# Fitting a minibinder to the helical surface of a phasin

The surface covered by this binder was a long, mostly helical stretch of a phasin protein from Ferrovum sp. PN-J185, where hydrophobic side chains lay among polar and charged ones. The binder was a 69-residue miniprotein with two helices. All structures and outcomes described here were computed predictions, and none was tested in the laboratory.

Target sequence: MTFTNNNDKNTQSISMEQLNAIWMPFWTLSSNLFNVQKEYATDRLDHIKKNTDHLTDKVVKSIENHQPIQAQEVVQFFLQQQSHLMALNVATWRKYEELITAFYTNMQHSSAHQVTTIAKTTT

Starting binder: DEDDFEILLEILDQFRENLEELIEAFEKVDKEGGDEEDIEEIEEKLEISFSKFFFEFFIFLEIREKKKR

This is the structural model for those sequences.
């Protein structure tokens, strides 16, 4: 007959539930940071693809209309793309900052709760 | 000149093919799972592909405009 497990409620060892609760905010932060990275990559790729398709259409129309595209127009097109990508970078950094700030705030509240709990039990 | 524009379209089409491959690679990472290194590799390949494309396309177009003067 196999023994019942020894990790029952009155042991002094850390339970899997307690360990998971300690590490859950770290896994949540890691997952959210990864999702922001994926959103950034998607938005960046989609924007570059869309602009490249528009540039392709301009080149085709230039051939059809016998009107050469000016280099200045191409430069403006790429500068506008870079401006949008810079704005995306700023927005993404703001999302990272918000996630990290929320993580620290949550950790501070958890630490204060644990200290209060310990003080109550030691009276 | 039409032959010159065919070269520009070929440069552009190569970059579009590279973009499609990167988009498909990202969709595979997102759908099937992956990590930060997989996404960072895709972004690095994008930077390399874009730098090559921008150099070829813009410089070729600038040389042609100066030549027509």
């Amino acid at each position: 007959m196999t023994f019942t497990n020894n990790n029952d409620k009155n042991t002094q060892s850390i339970s899997m539930e307690q360990l998971n609760a300690i590490w859950m905010p770290f896994w949540t932060l890691s997952s959210n940071l990864f999702n922001v990275q994926k959103e950034y990559a998607t938005d960046r790729l989609d924007h570059i693809k869309k602009n490249t398709d528009h540039l392709t259409d301009k080149v085709v129309k230039s051939i059809e209309n016998h009107q050469p595209i000016q280099a200045q127009e191409v430069v403006q097109f790429f500068l506008q793309q870079q401006s949008h990508l810079m704005a995306l970078n700023v927005a993404t950094w703001r999302k990272y900052e918000e996630l990290i700030t929320a993580f620290y705030t949550n950790m501070q509240h958890s630490s204060a709760h644990q200290v209060t709990t310990i003080a109550k039990t030691t009276t | 000149d039409e032959d010159d524009f065919e070269i520009l379209l070929e440069i552009l089409d190569q970059f579009r093919e590279n973009l499609e491959e990167l988009i498909e690679a990202f969709e595979k990472v997102d759908k099937e799972g992956g990590d930060e290194e997989d996404i960072e590799e895709i972004e690095e390949k994008l930077e390399i592909s874009f730098s090559k494309f921008f150099f070829e396309f813009f410089i070729f177009l600038e040389i042609r405009e100066k030549k027509k003067r």

Each mutant was built on the running best and compared with it. Mutations always refer to the binder. At the outset, the model could not place the binder on the target with confidence.

## The two binder helices

L9R+L12A+E40A made binding less likely, by the model. Two leucines in the first helix gave way to a charged and a small side chain, while the second helix lost an acid. Neither design had a reliable placement, so contacts could not explain the decline.

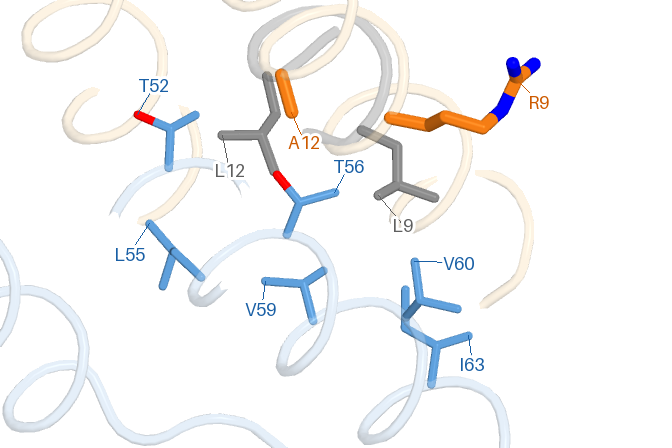
L12A and L9R are shown near target L55, T56, V59 and I63, with old side chains in gray, new ones in orange and target residues in blue. The close-ups each come from a single predicted structure, whose polar contacts are dashed; a bond that most other predictions lack is treated as absent in the text.

R16Y+F26Y+E40N was also predicted to be less likely to bind. It put two tyrosines on the first helix and an amide on the second. The binder's position remained uncertain, leaving no interaction to blame.

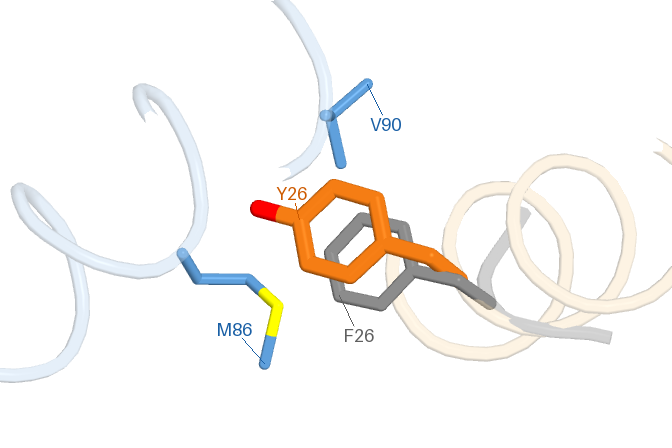
F26Y is shown near target M86 and V90, with the old binder laid onto the new pose.

F57I+L61F, late in the second helix, was far more likely to bind, by the model, and became the running best. The binder now settled into a well-defined position, with I57 against target F78 and F61 against target A71 and V74. Moving the aromatic ring about one turn along the helix may have matched this hydrophobic patch better, although neither mutation was tried alone.

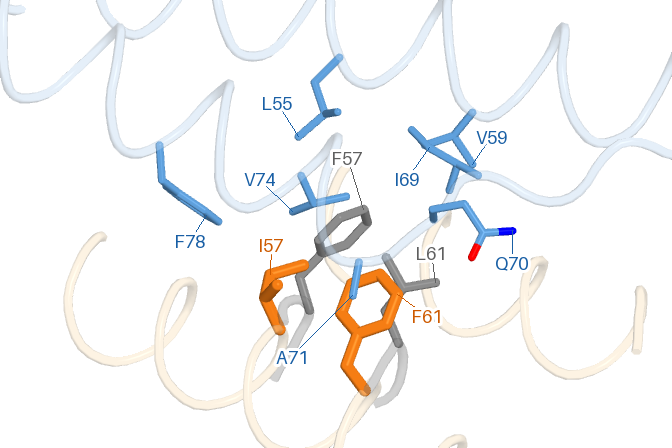
L61F and F57I are shown with target residues including A71, V74 and F78.

## The middle of the interface and the patch at target F78

With R16A+E40Y, the model judged binding less likely. Binder R16 had rested on target T52 and T56 and formed a salt bridge with D53, whereas alanine only grazed target K49 and T52. Position 40 merely brushed target Q37 before and after, and binder F50 lost contact with target F78. The missing salt bridge was a plausible cause, but the mutant did not isolate it.

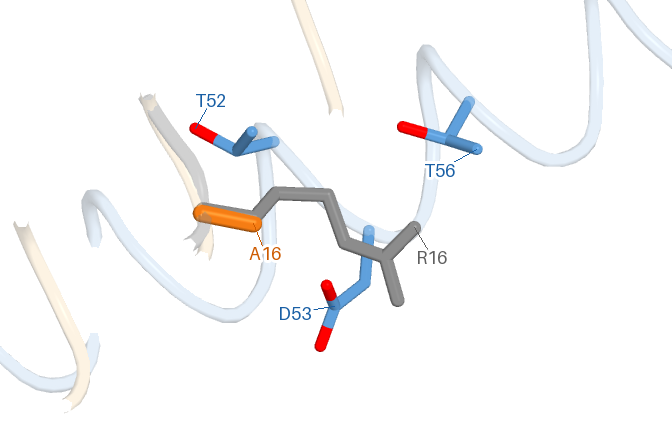
R16A is shown opposite target T52, D53 and T56.

E43I+L46D, midway along the second helix, left the predicted chance of binding about the same and was not kept. Isoleucine packed against target Y40, A41 and R44, where glutamate had made only glancing contacts. Aspartate traded the leucine's packing on target R44, L45 and I48 for a salt bridge with R44. Elsewhere, the backbone of binder E36 gained a hydrogen bond to target Q37, and binder E20 lost its packing on target K49. Gains and losses may have cancelled.

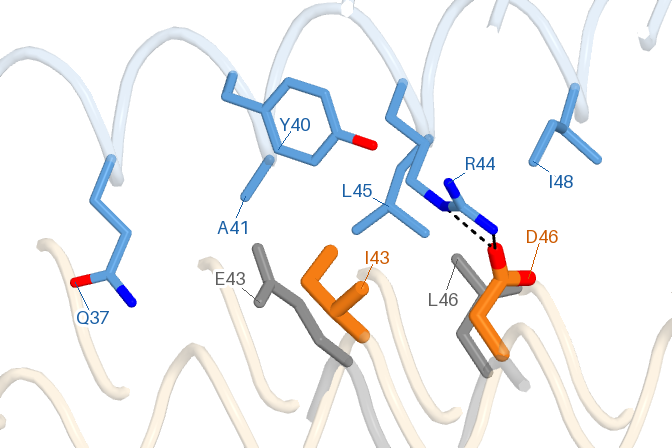
L46D and E43I are shown with target Y40, A41, R44, L45 and I48.

The model found L12G+E47D far less likely to bind and could no longer place it reliably. Binder L12 had lain against target L55, T56 and V59, while E47 had only skimmed target R44. Glycine removes a packing side chain and tends to destabilize helices, making it the likelier culprit, though the shorter acid could have contributed.

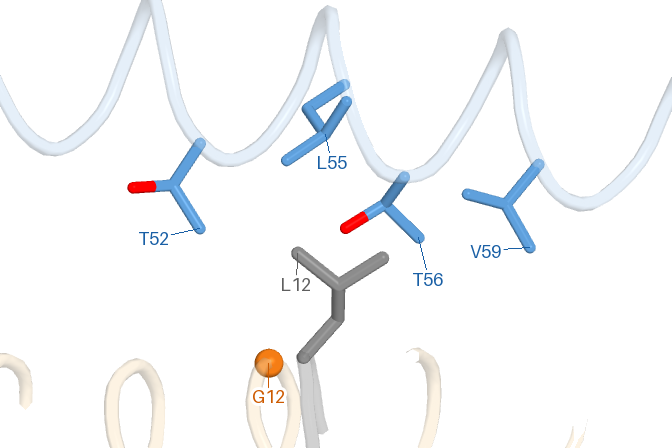
L12G is shown facing target T52, L55, T56 and V59.

I57W alone made binding far less likely in the prediction. Isoleucine had packed on target F78, but with tryptophan the binder had no dependable position. The starting design, with phenylalanine here, had lacked one too, suggesting that the site had too little room for a large ring.

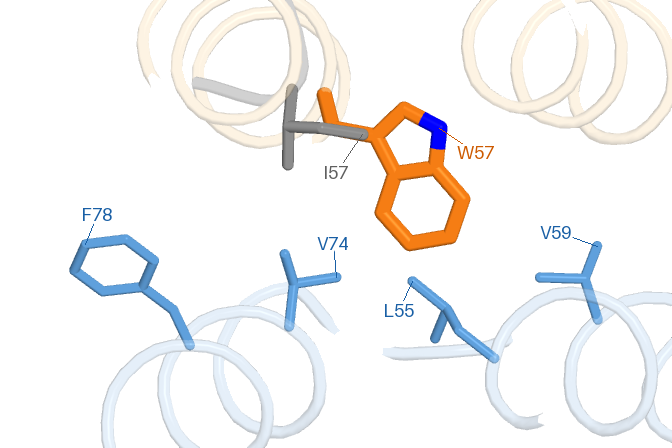
I57W is shown among target L55, V59, V74 and F78.

L46Y+F50M+F53Y lowered the modelled likelihood of binding. Y46 kept the leucine's contacts with target R44, L45 and I48, and Y53 stayed on target F78, but M50 left F78 for target I48. Binder L22 gained packing on target L45 and binder E43 a salt bridge with target R44, while binder R16 slipped off target T56. Losing a ring beside F78 or crowding hydroxyl groups into the interface may have outweighed the gains.

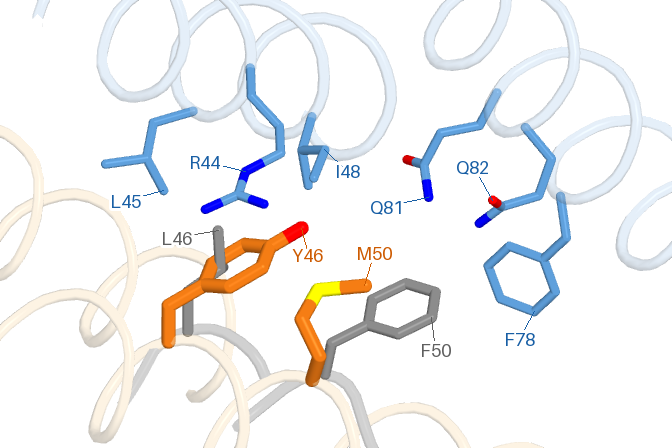
L46Y and F50M are shown with target R44, L45, I48, F78 and Q81.

## Around target Q37 and D53

I39V, early in the second helix, was more likely to bind, by the model, and was carried forward. One methyl group smaller, valine kept the contacts with target F34 and Q37 but gave up K38. The backbone of binder E36 gained a hydrogen bond to target Q37, and binder E43 and F50 gained packing on target Y40 and Q81, respectively. The smaller side chain may have let the whole helix sit more snugly.

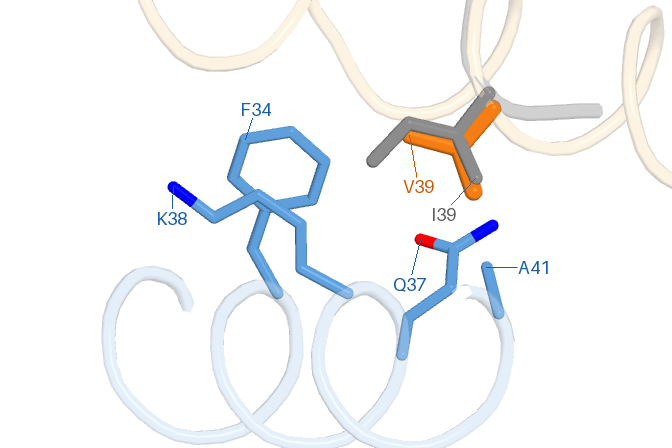
I39V is shown beside target F34, Q37, K38 and A41.

For R16E+I42M+R64K, binding was predicted to be far less likely, and the placement became uncertain. In the second helix, I42 and R64 had made only slight contact with target L45 and P68. Binder R16, however, had paired with target D53, so glutamate would have turned attraction into repulsion. That was a reasonable explanation, although the other mutations could not be excluded.

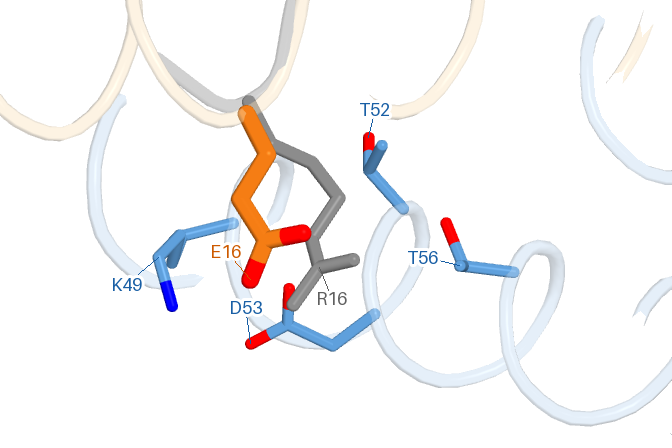
R16E is shown near target K49, T52, D53 and T56, with the mutant laid onto the earlier design's pose.

R16K on its own was less likely to bind, according to the model. Lysine retained the salt bridge with target D53 and the packing on T52, but lost T56. The contacts that binder E36, E43 and F50 had gained with I39V also disappeared. Positive charge was apparently not enough, and arginine's longer reach and broad, flat tip may have helped hold the helices in place.

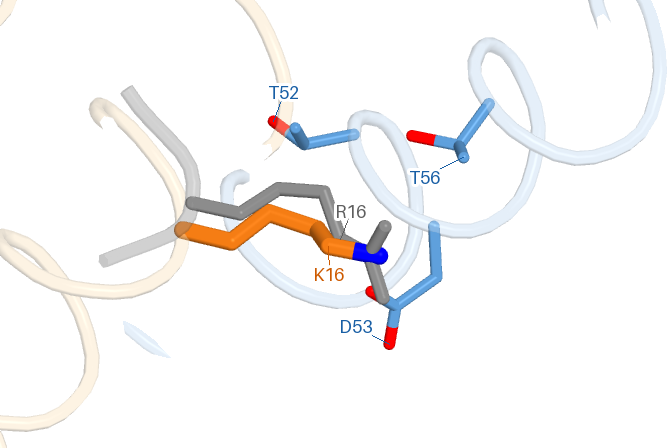
R16K is shown opposite target T52, D53 and T56.

## The ends of the interface

F5E+E43L+F58T raised the predicted likelihood of binding and became the running best. Binder F5 had packed on target I63 and the loop residues P68 and I69. Glutamate kept the first two contacts and hydrogen-bonded to the I69 backbone, as binder R64 now did too. L43 added target A41 to the glutamate's contact with Y40, while position 58 had no persistent target contact before or after. Polar groups probably suited the loop's exposed backbone, and leucine the nonpolar patch, but no single mutation could be credited.

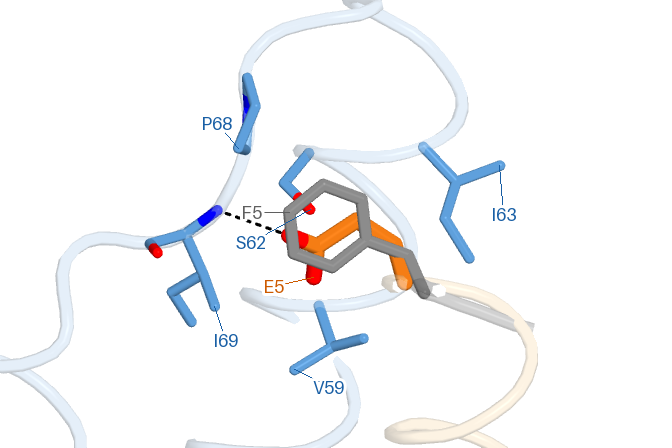
F5E is shown with target S62, I63, P68 and I69.

D35M, in the loop between the binder's helices, was about as likely to bind as the running best, by the model, and was set aside. Both side chains only grazed target F34, so the added hydrophobic surface apparently found little to cover.

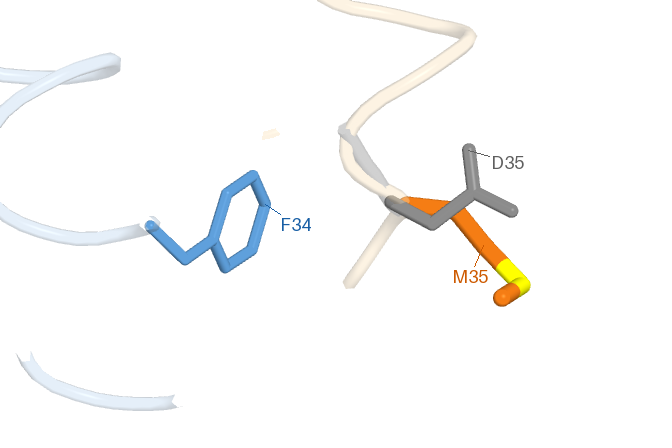
D35M is shown near target F34.

L9F+E40D+F61L made little difference to the computed likelihood of binding and was not adopted. Binder L9 had touched target V59, V60 and I63, whereas phenylalanine touched T56 and V60. D40 preserved the hydrogen bond to target Q37, L61 held target A71 but lost V74, and binder E36 lost target F34. Barring compensation among the mutations, leucine's tolerance at position 61 suggested that F57I had mattered more in the earlier pair.

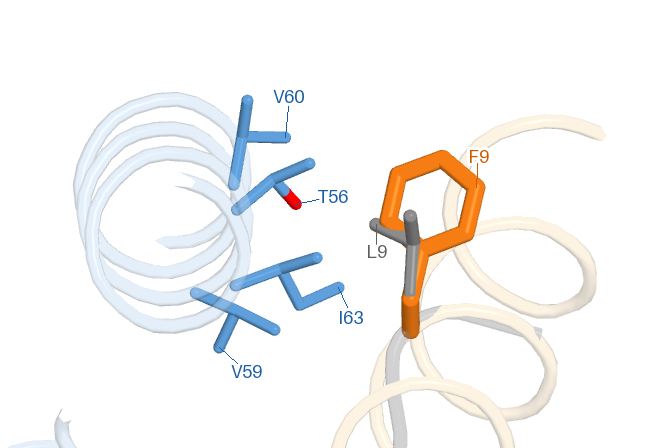
L9F is shown facing target T56, V59, V60 and I63.

## Around target R44 and I48

The model rated L19M, in the first helix, neither more nor less likely to bind, so leucine stayed. Packing moved from target I48 and K49 to L45 and I48, and binder F50 also reached target I48. One medium-sized hydrophobic side chain seemed to serve as well as the other.

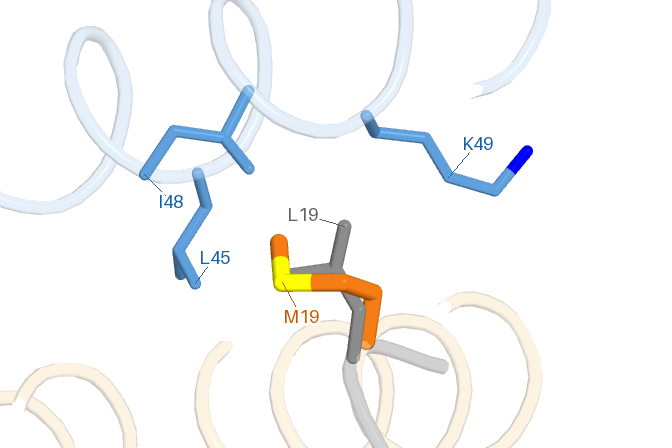
L19M is shown with target L45, I48 and K49.

D13E+E36Y+F53M was far less likely to bind, by the model. Position 13 lost its faint contact with target T56. Binder E36 had packed on target F34 and Q37 and made a backbone hydrogen bond to Q37, but tyrosine only brushed them. Binder F53 had packed on target F77 and F78, while methionine found no lasting contact, and binder E20 lost its packing on target K49. Loosening the second helix at two separate sites probably accounted for the decline.

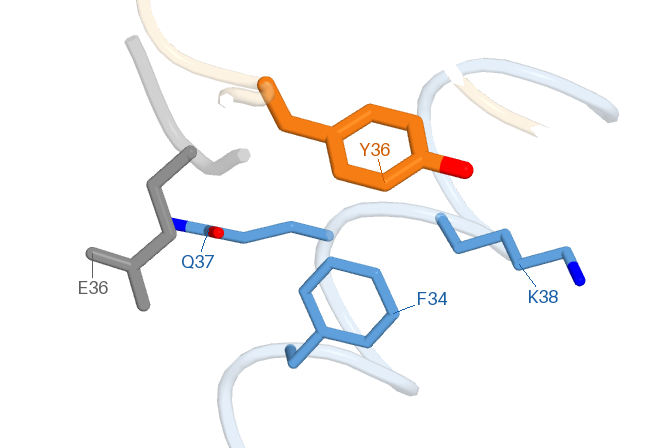
E36Y is shown near target F34, Q37 and K38.

E47Q left the modelled prospect of binding essentially unchanged and was not retained. The glutamate's salt bridge with target R44 became a hydrogen bond, suggesting that a polar partner sufficed without a full charge.

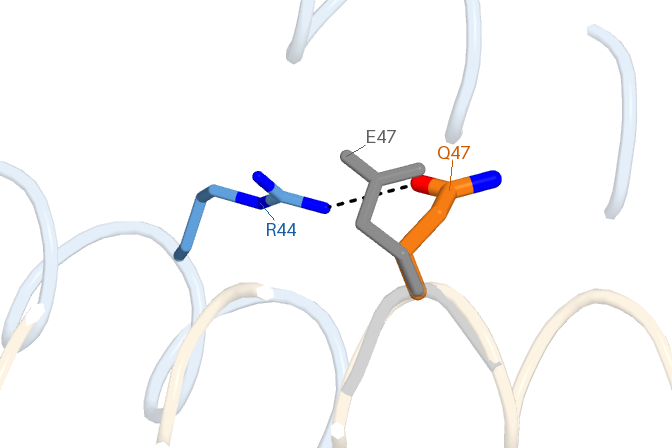
E47Q is shown beside target R44.

## What this target wants from a binder

The best design overall carried F5E+I39V+E43L+F57I+F58T+L61F. By the model, it was far more likely to bind than the starting design, and its interface was predicted with confidence.

Final binder: DEDDEEILLEILDQFRENLEELIEAFEKVDKEGGDEEDVEEILEKLEISFSKFFFEITIFFEIREKKKR

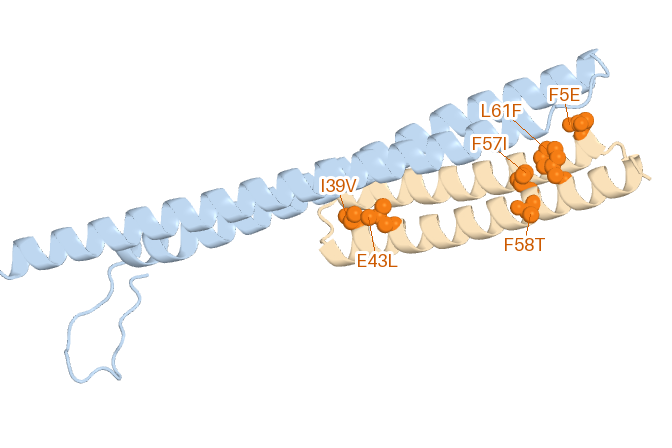
The whole final complex is shown with the target in pale blue, the binder in pale orange and the side chains that differ from the start as orange spheres.

The predictions favored a continuous hydrophobic face. On the binder's first helix, L8, L9, L12, F15, L19, I23 and F26 covered the strip from target I63 through V59, L55 and I48 to A41, although several were never varied. On the second, F50, F53, F54 and I57 gathered around target F78, with F61 on target A71 and V74 and L43 and L46 spanning target Y40 to I48. Size mattered in places: isoleucine was favored over tryptophan at binder position 57, and valine over isoleucine at 39.

Among the polar contacts, the clearest predicted preference was for arginine at binder position 16, facing target D53. Binder E20 and D30 paired with target K49 and K38, E36 and E40 engaged target Q37, and E5 and R64 met the backbone of target I69. Binder position 47 accepted an acid or an amide.

The predictions argued against a bulky ring at binder position 57 and against replacing R16, even with lysine. Less directly, since those mutations came in groups, they also argued against shrinking L12, putting tyrosine at position 36, or giving up the phenylalanines that surrounded target F78.